# Tuning a nanobody against thiopurine S-methyltransferase

The nanobody covered a patch of mostly strand residues on thiopurine S-methyltransferase from Halochromatium salexigens: a hydrophobic surface bordered by arginines and glutamates. Every structure and outcome here came from computation, not from an assay.

Target sequence: MGLYRAGKRESLPRDVRHLAKLLPDGVRSLLITLEYDQSRMKGPPFSVAEREVRTLFEPSFQVETLSVFDALAESPRFRARGLEALSERIYRLQRCARTP

Starting nanobody: DVQLQASGGGSVQAGGSLRLSCVASQNISDEYVLGWYRQVPGSQRERVALIFEDAGFYAGSVEGRFTISRDNAKNSIYLQMNNLKPEDSAVYYCRAILKKAYWGQGTQVTVSS

Here is the predicted structure of the unmutated complex.
């Protein structure tokens, strides 16, 4: 069971497909993402909205949102760039069983 | 607000073990994501291990060496660290996450070669 973060945004669909090939059926992982206005700050870490997480992962994983919390107050570097909203999201991913 | 008190740090030779403890001021339900983070001066805090319900989730650099656990009766979170390496030296912070996130004050771990 592992902790994952998004790498480069343009490679994210490929990274998800690679992860889906590597992980055994039923294995659980946590995914941590940030959601903020990407026009205000470059990554990494990149802004990944919940809809985007579900689009990318649900073909191969069951996705459960475990926590969403306002992370702006504890993130001075993000505030210094003028962000008005920052949420951190934690998902549990469970690799779907493949057809034998 | 949840108060978190971390302890158990210290100095140890490479290959040694330490067990970190973190006590919460309130009951910690299974809905919390709990964890341990670490920080070396000049770097951002990094996630080491998280636990949700009874399942632990680890950074690759510590998988197989570290074990996170919880004891709800004692409002406590633990990190068992085995086969310690000099690169594990850091201040370790416990964290509790629900609708807000809370940090412990940190405990220093120093691993000498």
């Amino acid at each position: 069971m592992g902790l994952y973060r998004a790498g480069k945004r343009e490679s994210l669909p490929r990274d998800v497909r690679h992860l889906a090939k590597l992980l055994p059926d039923g294995v659980r992982s946590l995914l941590i993402t940030l959601e903020y206005d990407q026009s205000r700050m470059k990554g990494p870490p990149f802004s990944v909205a919940e809809r985007e997480v579900r689009t990318l992962f649900e073909p191969s994983f069951q996705v459960e949102t475990l926590s969403v919390f306002d992370a702006l107050a504890e993130s001075p570097r993000f505030r210094a760039r003028g962000l008005e909203a920052l949420s951190e999201r934690i998902y549990r991913l469970q690799r779907c069983a493949r057809t034998p | 607000d949840v108060q978190l008190q971390a302890s158990g740090g210290g100095s140890v030779q490479a290959g040694g073990s330490l067990r970190l403890s973190c006590v919460a001021s309130q009951n910690i339900s299974d809905e919390y994501v709990l964890g341990w983070y670490r920080q070396v001066p000049g770097s951002q805090r990094e996630r080491v291990a998280l636990i949700f319900e009874d399942a632990g989730f680890y950074a690759g650099s510590v998988e197989g060496r570290f074990t996170i656990s919880r004891d709800n009766a004692k409002n406590s979170i633990y990190l068992q660290m085995n086969n310690l390496k000099p690169e594990d030296s850091a201040v370790y912070y416990c964290r509790a996450i629900l609708k807000k996130a809370y940090w412990g004050q940190g405990t220093q771990v120093t691993v000498s070669s």

Numbering is sequential along each chain. Changes always refer to the binder, and each variant was built on the incumbent, the best design up to that point.

## CDR2 and the target's Arg28 and Arg92

Let's talk about Phe52Tyr+Lys99Asn. In CDR2, Phe52 lay against target Leu66 and Arg92, while CDR3's Lys99 grazed target Val68 and Phe69. Predicted binding was about the same, so the starting design stayed. The pose shifted, Tyr52 moved onto target Leu30, and Asn99 made no steady contact. New framework contacts may have offset lost salt bridges.

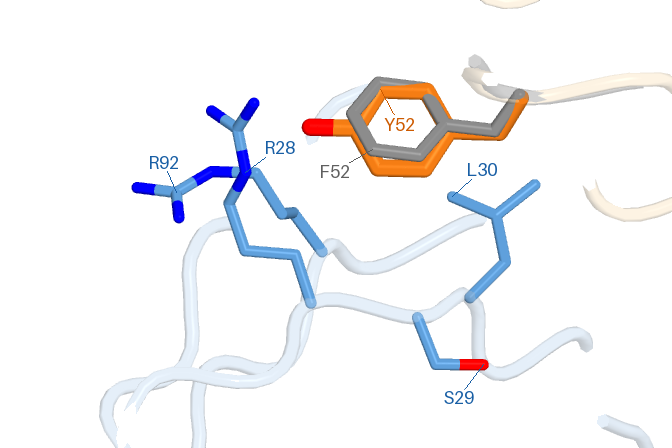
Phe52Tyr near target Arg28, Leu30 and Arg92, with the old binder laid onto the new pose (old side chain gray, new orange, target blue). The close-ups each come from a single predicted structure, whose polar contacts are dashed; a bond that most other predictions lack is treated as absent in the text.

In Phe52Tyr+Ala55Glu, the same ring change accompanied one at CDR2's Ala55, which touched target Met1. Relative to the incumbent, predicted binding improved, and both changes were kept. Tyr52 retained the phenylalanine's contacts, while Glu55 formed salt bridges with target Arg28 and Arg92. An acid between two arginines was a plausible cause, though it was not tested alone.

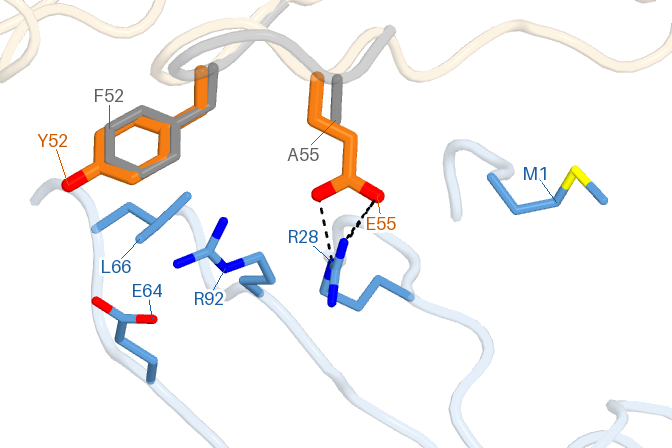
Phe52Tyr+Ala55Glu with target Met1, Arg28, Leu66 and Arg92.

Tyr52Glu+Phe57Tyr altered the ring on target Leu66 and Arg92, plus the CDR2 ring spanning target Met1, Leu3, Arg28, Ser29 and Leu30. This made the binder bind worse in the prediction. Glu52 paired with target Arg92 and Tyr57 hydrogen-bonded to the target's Leu30 backbone, but the pose shifted and Glu55 lost target Arg28. The new bonds apparently could not repay the disrupted packing.

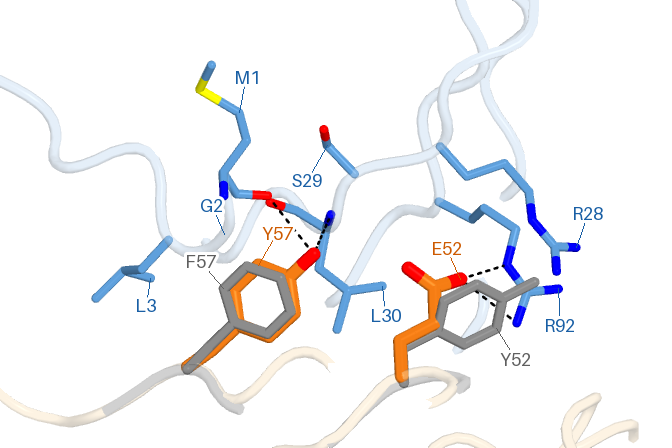
Tyr52Glu+Phe57Tyr with target Met1, Arg28, Leu30 and Arg92, the old binder laid onto the new pose.

## The CDR2 and CDR3 sides of the patch

The binder was then changed by Phe57Tyr+Leu98Lys, pairing that broad ring contact with a CDR3 residue whose backbone bonded to target Ser67. What followed was enhanced predicted binding and a new incumbent. Both new residues kept the old contacts, and framework Arg47 lost its salt bridge to target Glu88, so the contacts did not explain the gain.

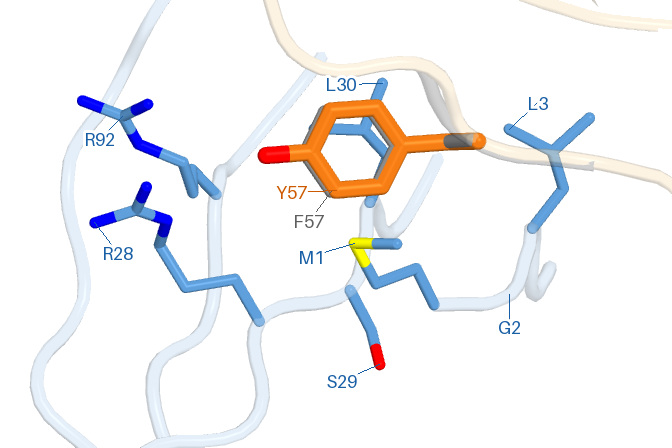
Phe57Tyr with target Met1, Leu3, Arg28, Ser29 and Leu30.

Ile28Leu+Glu31Asp+Ile97Met+Lys99Asn replaced two CDR1 residues lacking steady contacts, along with CDR3's Ile97, on target Ile90, and Lys99, which skimmed target Val68 to Asp70. This variant was predicted to perform better than the incumbent and replaced it. Met97 reached both target Phe69 and Ile90, Lys98 gained a backbone bond to target Val68, and Arg47 regained its salt bridge. Flexible methionine may have fitted the hydrophobic surface better, but the four changes were not separated.

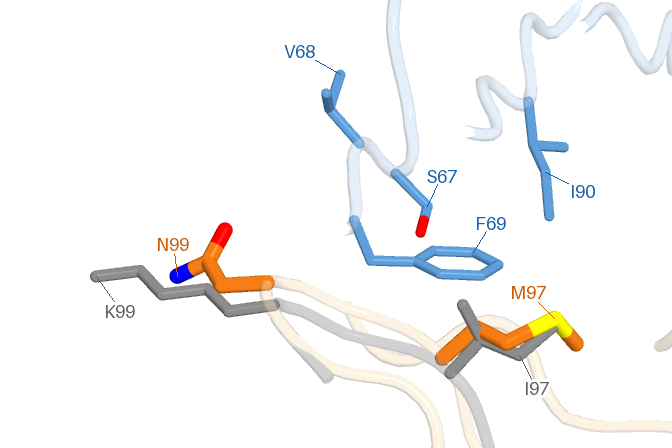
Ile97Met+Lys99Asn with target Ser67, Val68, Phe69 and Ile90.

Take Glu55Trp+Asn99Leu next. Glu55 touched target Met1 and paired with target Arg28, while Asn99 brushed target Val68 and Phe69. The pair hurt predicted binding badly. Trp55 lay against that arginine without a salt bridge, Leu99 added nothing, and the backbone bond from Lys98 to target Val68 disappeared. Lost polar anchors on both loops probably contributed.

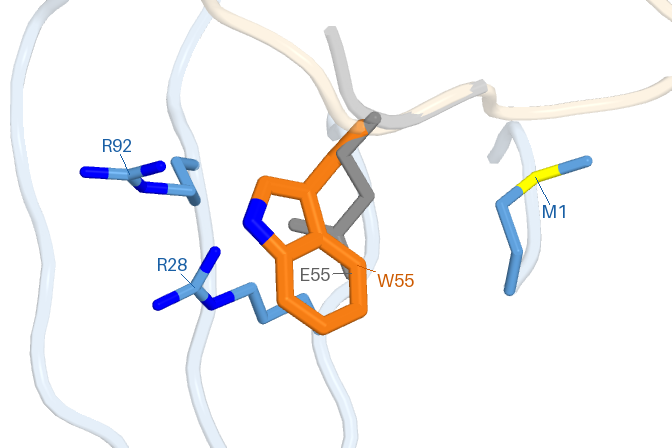
Glu55Trp with target Met1, Arg28 and Arg92.

Asp31Leu+Tyr52His+Arg95Ser+Ala101Pro covered all three loops. Asp31 grazed target Leu66, and Tyr52 rested on it and target Arg92. In CDR3, Arg95 and Ala101 touched target Phe69, with Arg95 also bridging target Glu74 and Glu88. Predicted binding deteriorated relative to the incumbent. Ser95 made no steady contact and His52 kept only the leucine, so losing both salt bridges was one likely cost.

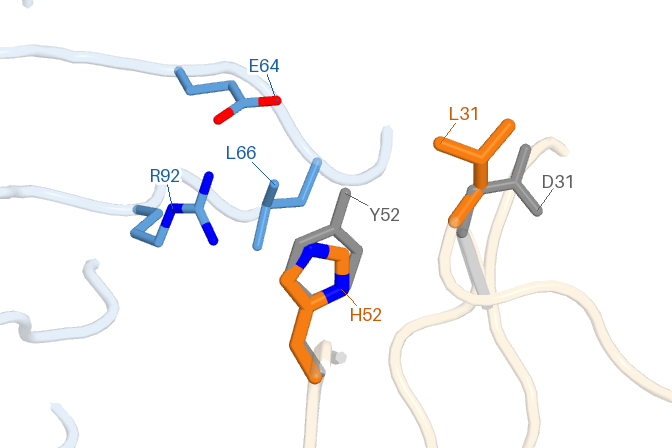
Asp31Leu+Tyr52His with target Glu64, Leu66 and Arg92.

## Around the target's N-terminus and Phe69

Tyr57Ile+Met97Ser swapped the ring spanning the target's N-terminus and Arg28 to Leu30, and the methionine on target Phe69 and Ile90. The binder was predicted to bind far worse. Ile57 reached target Ile32 but lost Leu3, Arg28 and Ser29, while Ser97 traded its packing for a hydrogen bond to target Ser67. Both smaller side chains probably left hydrophobic surface poorly covered.

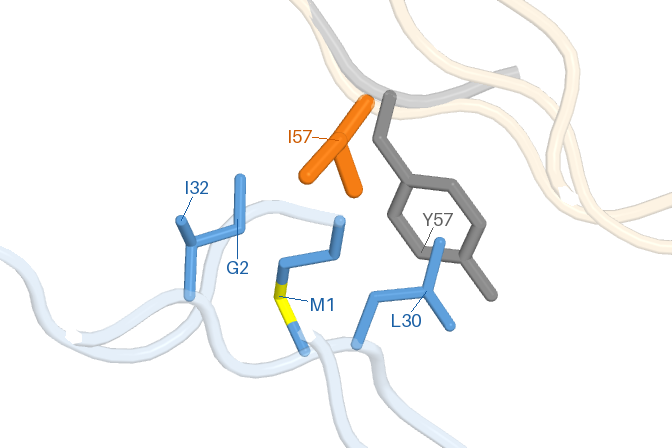
Tyr57Ile with target Met1, Gly2, Leu30 and Ile32, the old binder laid onto the new pose.

CDR2 was changed by Leu50Gln+Tyr57Ile+Tyr58Asp+Ala59Leu. Beside Tyr57's broad contact, Leu50 sat on target Leu3 and Leu30, Tyr58's backbone bonded to target Met1, and Ala59 grazed target Leu3. Severe impairment of predicted binding followed. No reliable pose emerged, so blaming lost hydrophobic packing was only a guess.

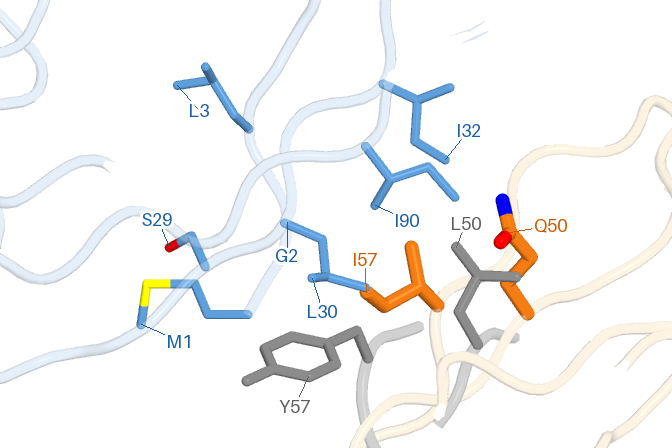
Leu50Gln+Tyr57Ile with target Met1, Leu3, Leu30 and Ile32.

Gly56Ser+Ala101Leu enlarged CDR2's Gly56, which just reached target Met1, and Ala101, on target Phe69. The variant's predicted performance fell far below the incumbent's. Its placement was too uncertain to read contacts, but glycine's backbone freedom or alanine's small size may have mattered.

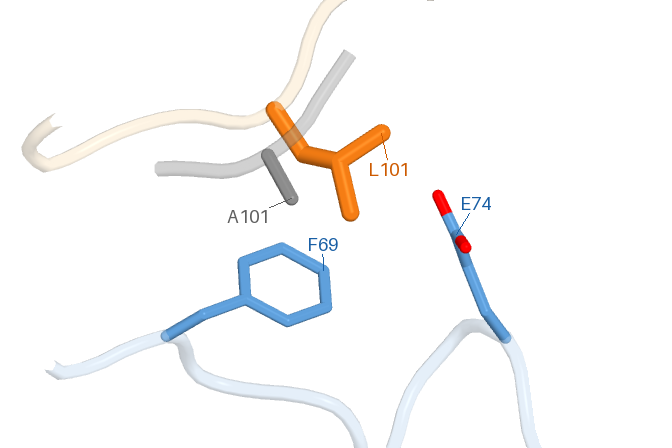
Ala101Leu with target Phe69 and Glu74.

Now consider Tyr52Phe+Tyr57Phe, which restored the original rings, one on target Leu66 and Arg92, the other across target Met1, Leu3 and Arg28 to Leu30. It made little difference to predicted binding, and the tyrosines stayed. The phenylalanines made the same contacts, suggesting that the rings mattered more than their hydroxyls.

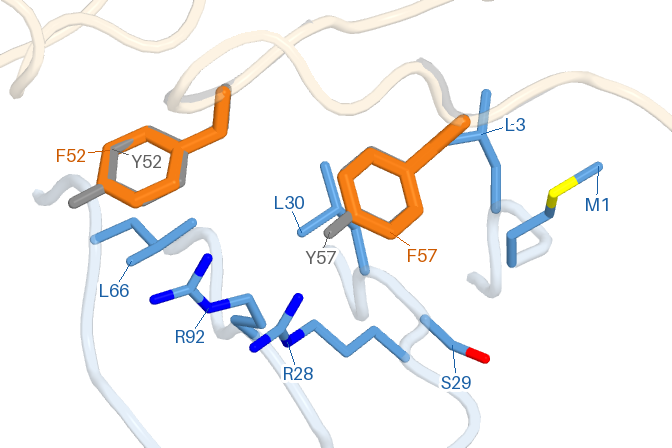
Tyr52Phe+Tyr57Phe with target Met1, Leu3, Leu30, Leu66 and Arg92.

Tyr57Leu+Met97Ile+Lys98Ala+Lys100Ala combined another replacement of the broad ring contact with three CDR3 changes. Met97 covered target Phe69 and Ile90, Lys98's backbone held target Ser67 and Val68, and Lys100 skimmed target Phe69. Predicted binding deteriorated sharply, and no dependable pose was found. Since isoleucine had served at 97 earlier, the missing ring or lysines seemed likelier causes.

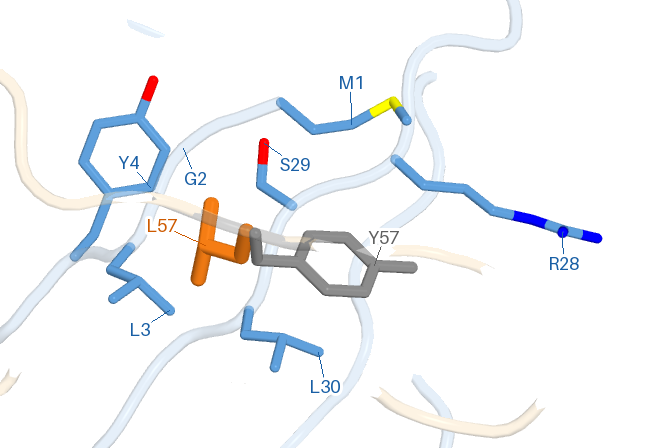
Tyr57Leu with target Met1, Leu3, Arg28 and Leu30, the variant laid onto the earlier design's pose.

## The rim and the central leucines

Tyr52Glu+Ala101Pro replaced the ring on target Leu66 and Arg92 and the alanine on target Phe69. It left the binder binding far worse in the prediction. Glu52 bridged target Arg28 and Arg92, and Pro101 kept the alanine's contact, but the pose moved. Binder Glu53 lost its own salt bridge and Val33 left target Ile90. As before, an acid at 52 seemed a poor substitute for a ring.

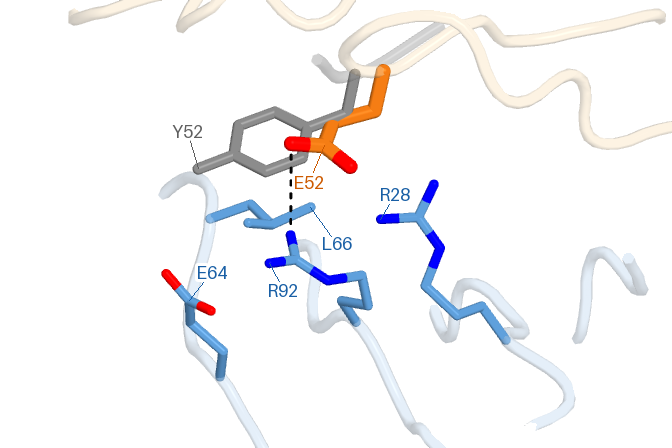
Tyr52Glu with target Arg28, Glu64, Leu66 and Arg92.

CDR3 was changed by Asn99Val+Ala101Leu, where Asn99 lightly touched target Val68 and Phe69, and Ala101 rested on the latter. The predicted consequence was a large impairment. Leu101 additionally pressed against target Glu74, Val99 remained peripheral, and Lys98 lost its backbone bond to target Val68. Extra hydrophobic bulk may have displaced the loop.

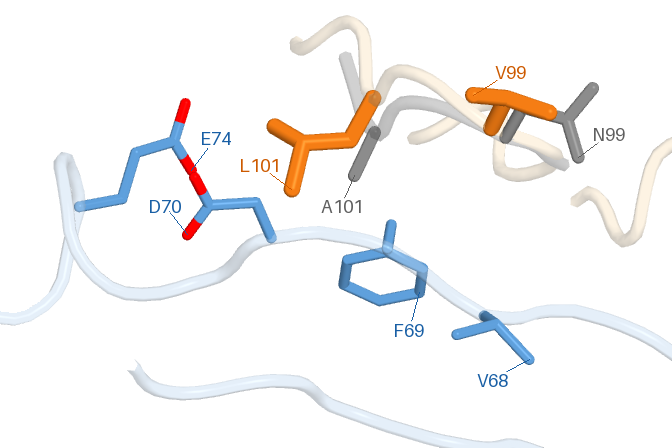
Asn99Val+Ala101Leu with target Val68, Phe69, Asp70 and Glu74.

Asp31Asn+Tyr32Leu+Asp54Thr+Ala101Ser involved CDR1's Asp31, grazing target Leu66, two residues without steady contacts in CDR1 and CDR2, and Ala101 on target Phe69. It performed on par with the incumbent in predicted binding and was not kept. Ser101 held that contact and hydrogen-bonded to target Glu74, suggesting room for a small polar group. The other three remained peripheral.

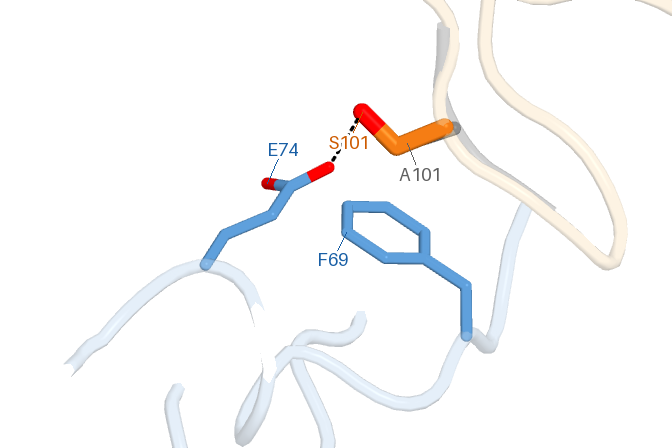
Ala101Ser with target Phe69 and Glu74.

Then there was Leu50Phe+Tyr57Leu, at two residues that shared target Leu3 and Leu30. It greatly weakened predicted binding. Phe50 added target Ile32, but Leu57 lost target Arg28 and Ser29, and the bonds from binder Tyr58 and Glu63 to the target's Met1 backbone vanished. A ring at 50 apparently could not replace one at 57.

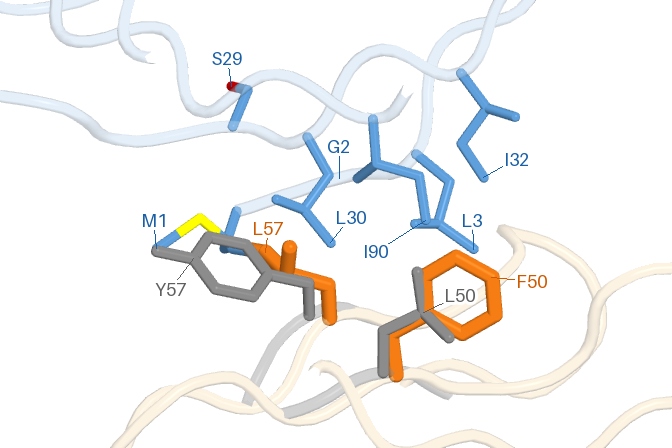
Leu50Phe+Tyr57Leu with target Met1, Leu3, Leu30 and Ile32.

Tyr52Thr+Met97Gly shrank the side chains on target Leu66 and Arg92 and on target Phe69 and Ile90. Relative to the incumbent, predicted binding dropped steeply. Thr52 still touched the leucine and hydrogen-bonded to the arginine, but Gly97 made no steady contact, and Arg95 lost target Glu74. Reduced packing and a looser CDR3 were plausible reasons.

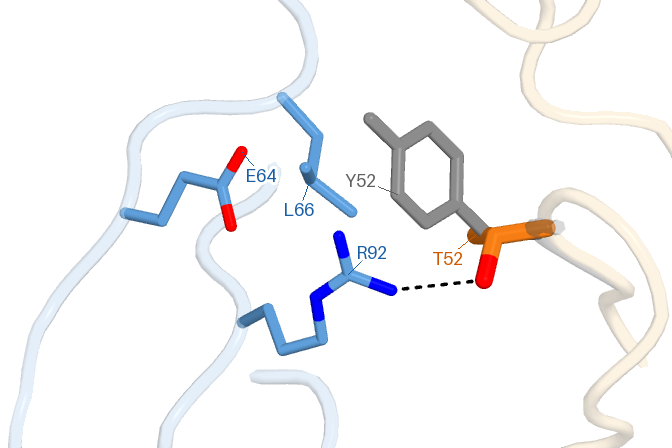
Tyr52Thr with target Glu64, Leu66 and Arg92.

## What this surface wants

The best design carried Ile28Leu+Glu31Asp+Phe52Tyr+Ala55Glu+Phe57Tyr+Ile97Met+Leu98Lys+Lys99Asn. Its predicted binding was far better than the start's, with a confidently modelled interface.

Final nanobody: DVQLQASGGGSVQAGGSLRLSCVASQNLSDDYVLGWYRQVPGSQRERVALIYEDEGYYAGSVEGRFTISRDNAKNSIYLQMNNLKPEDSAVYYCRAMKNKAYWGQGTQVTVSS

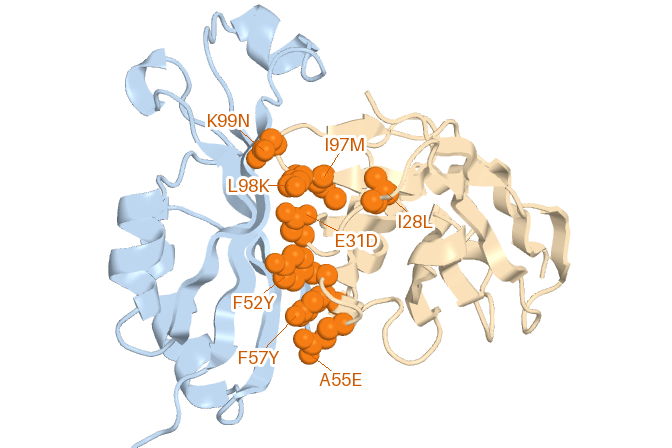
The final complex, target pale blue and binder pale orange, with side chains that differ from the start as orange spheres.

The predictions favored phenylalanine or tyrosine at binder positions 52 and 57, covering target Leu66 and Arg92 and the surface around target Met1, Leu3 and Leu30. They also favored a sizeable hydrophobic residue at 97, such as methionine, over target Phe69 and Ile90. Binder Val33 and Leu50 completed this core.

Around it, the favored design placed Glu53 and Glu55 against target Arg92 and Arg28, and Arg95 against target Glu74 and Glu88. Backbone bonds from binder residues 58 and 98 secured the edges, and a small alanine or serine suited 101.

The predictions disfavored variants with nonaromatic residues at 57, an acid at 52, serine or glycine at 97, hydrophobic residues at 99, or leucine or proline at 101. Since every variant combined changes, these preferences remained inferences about individual positions.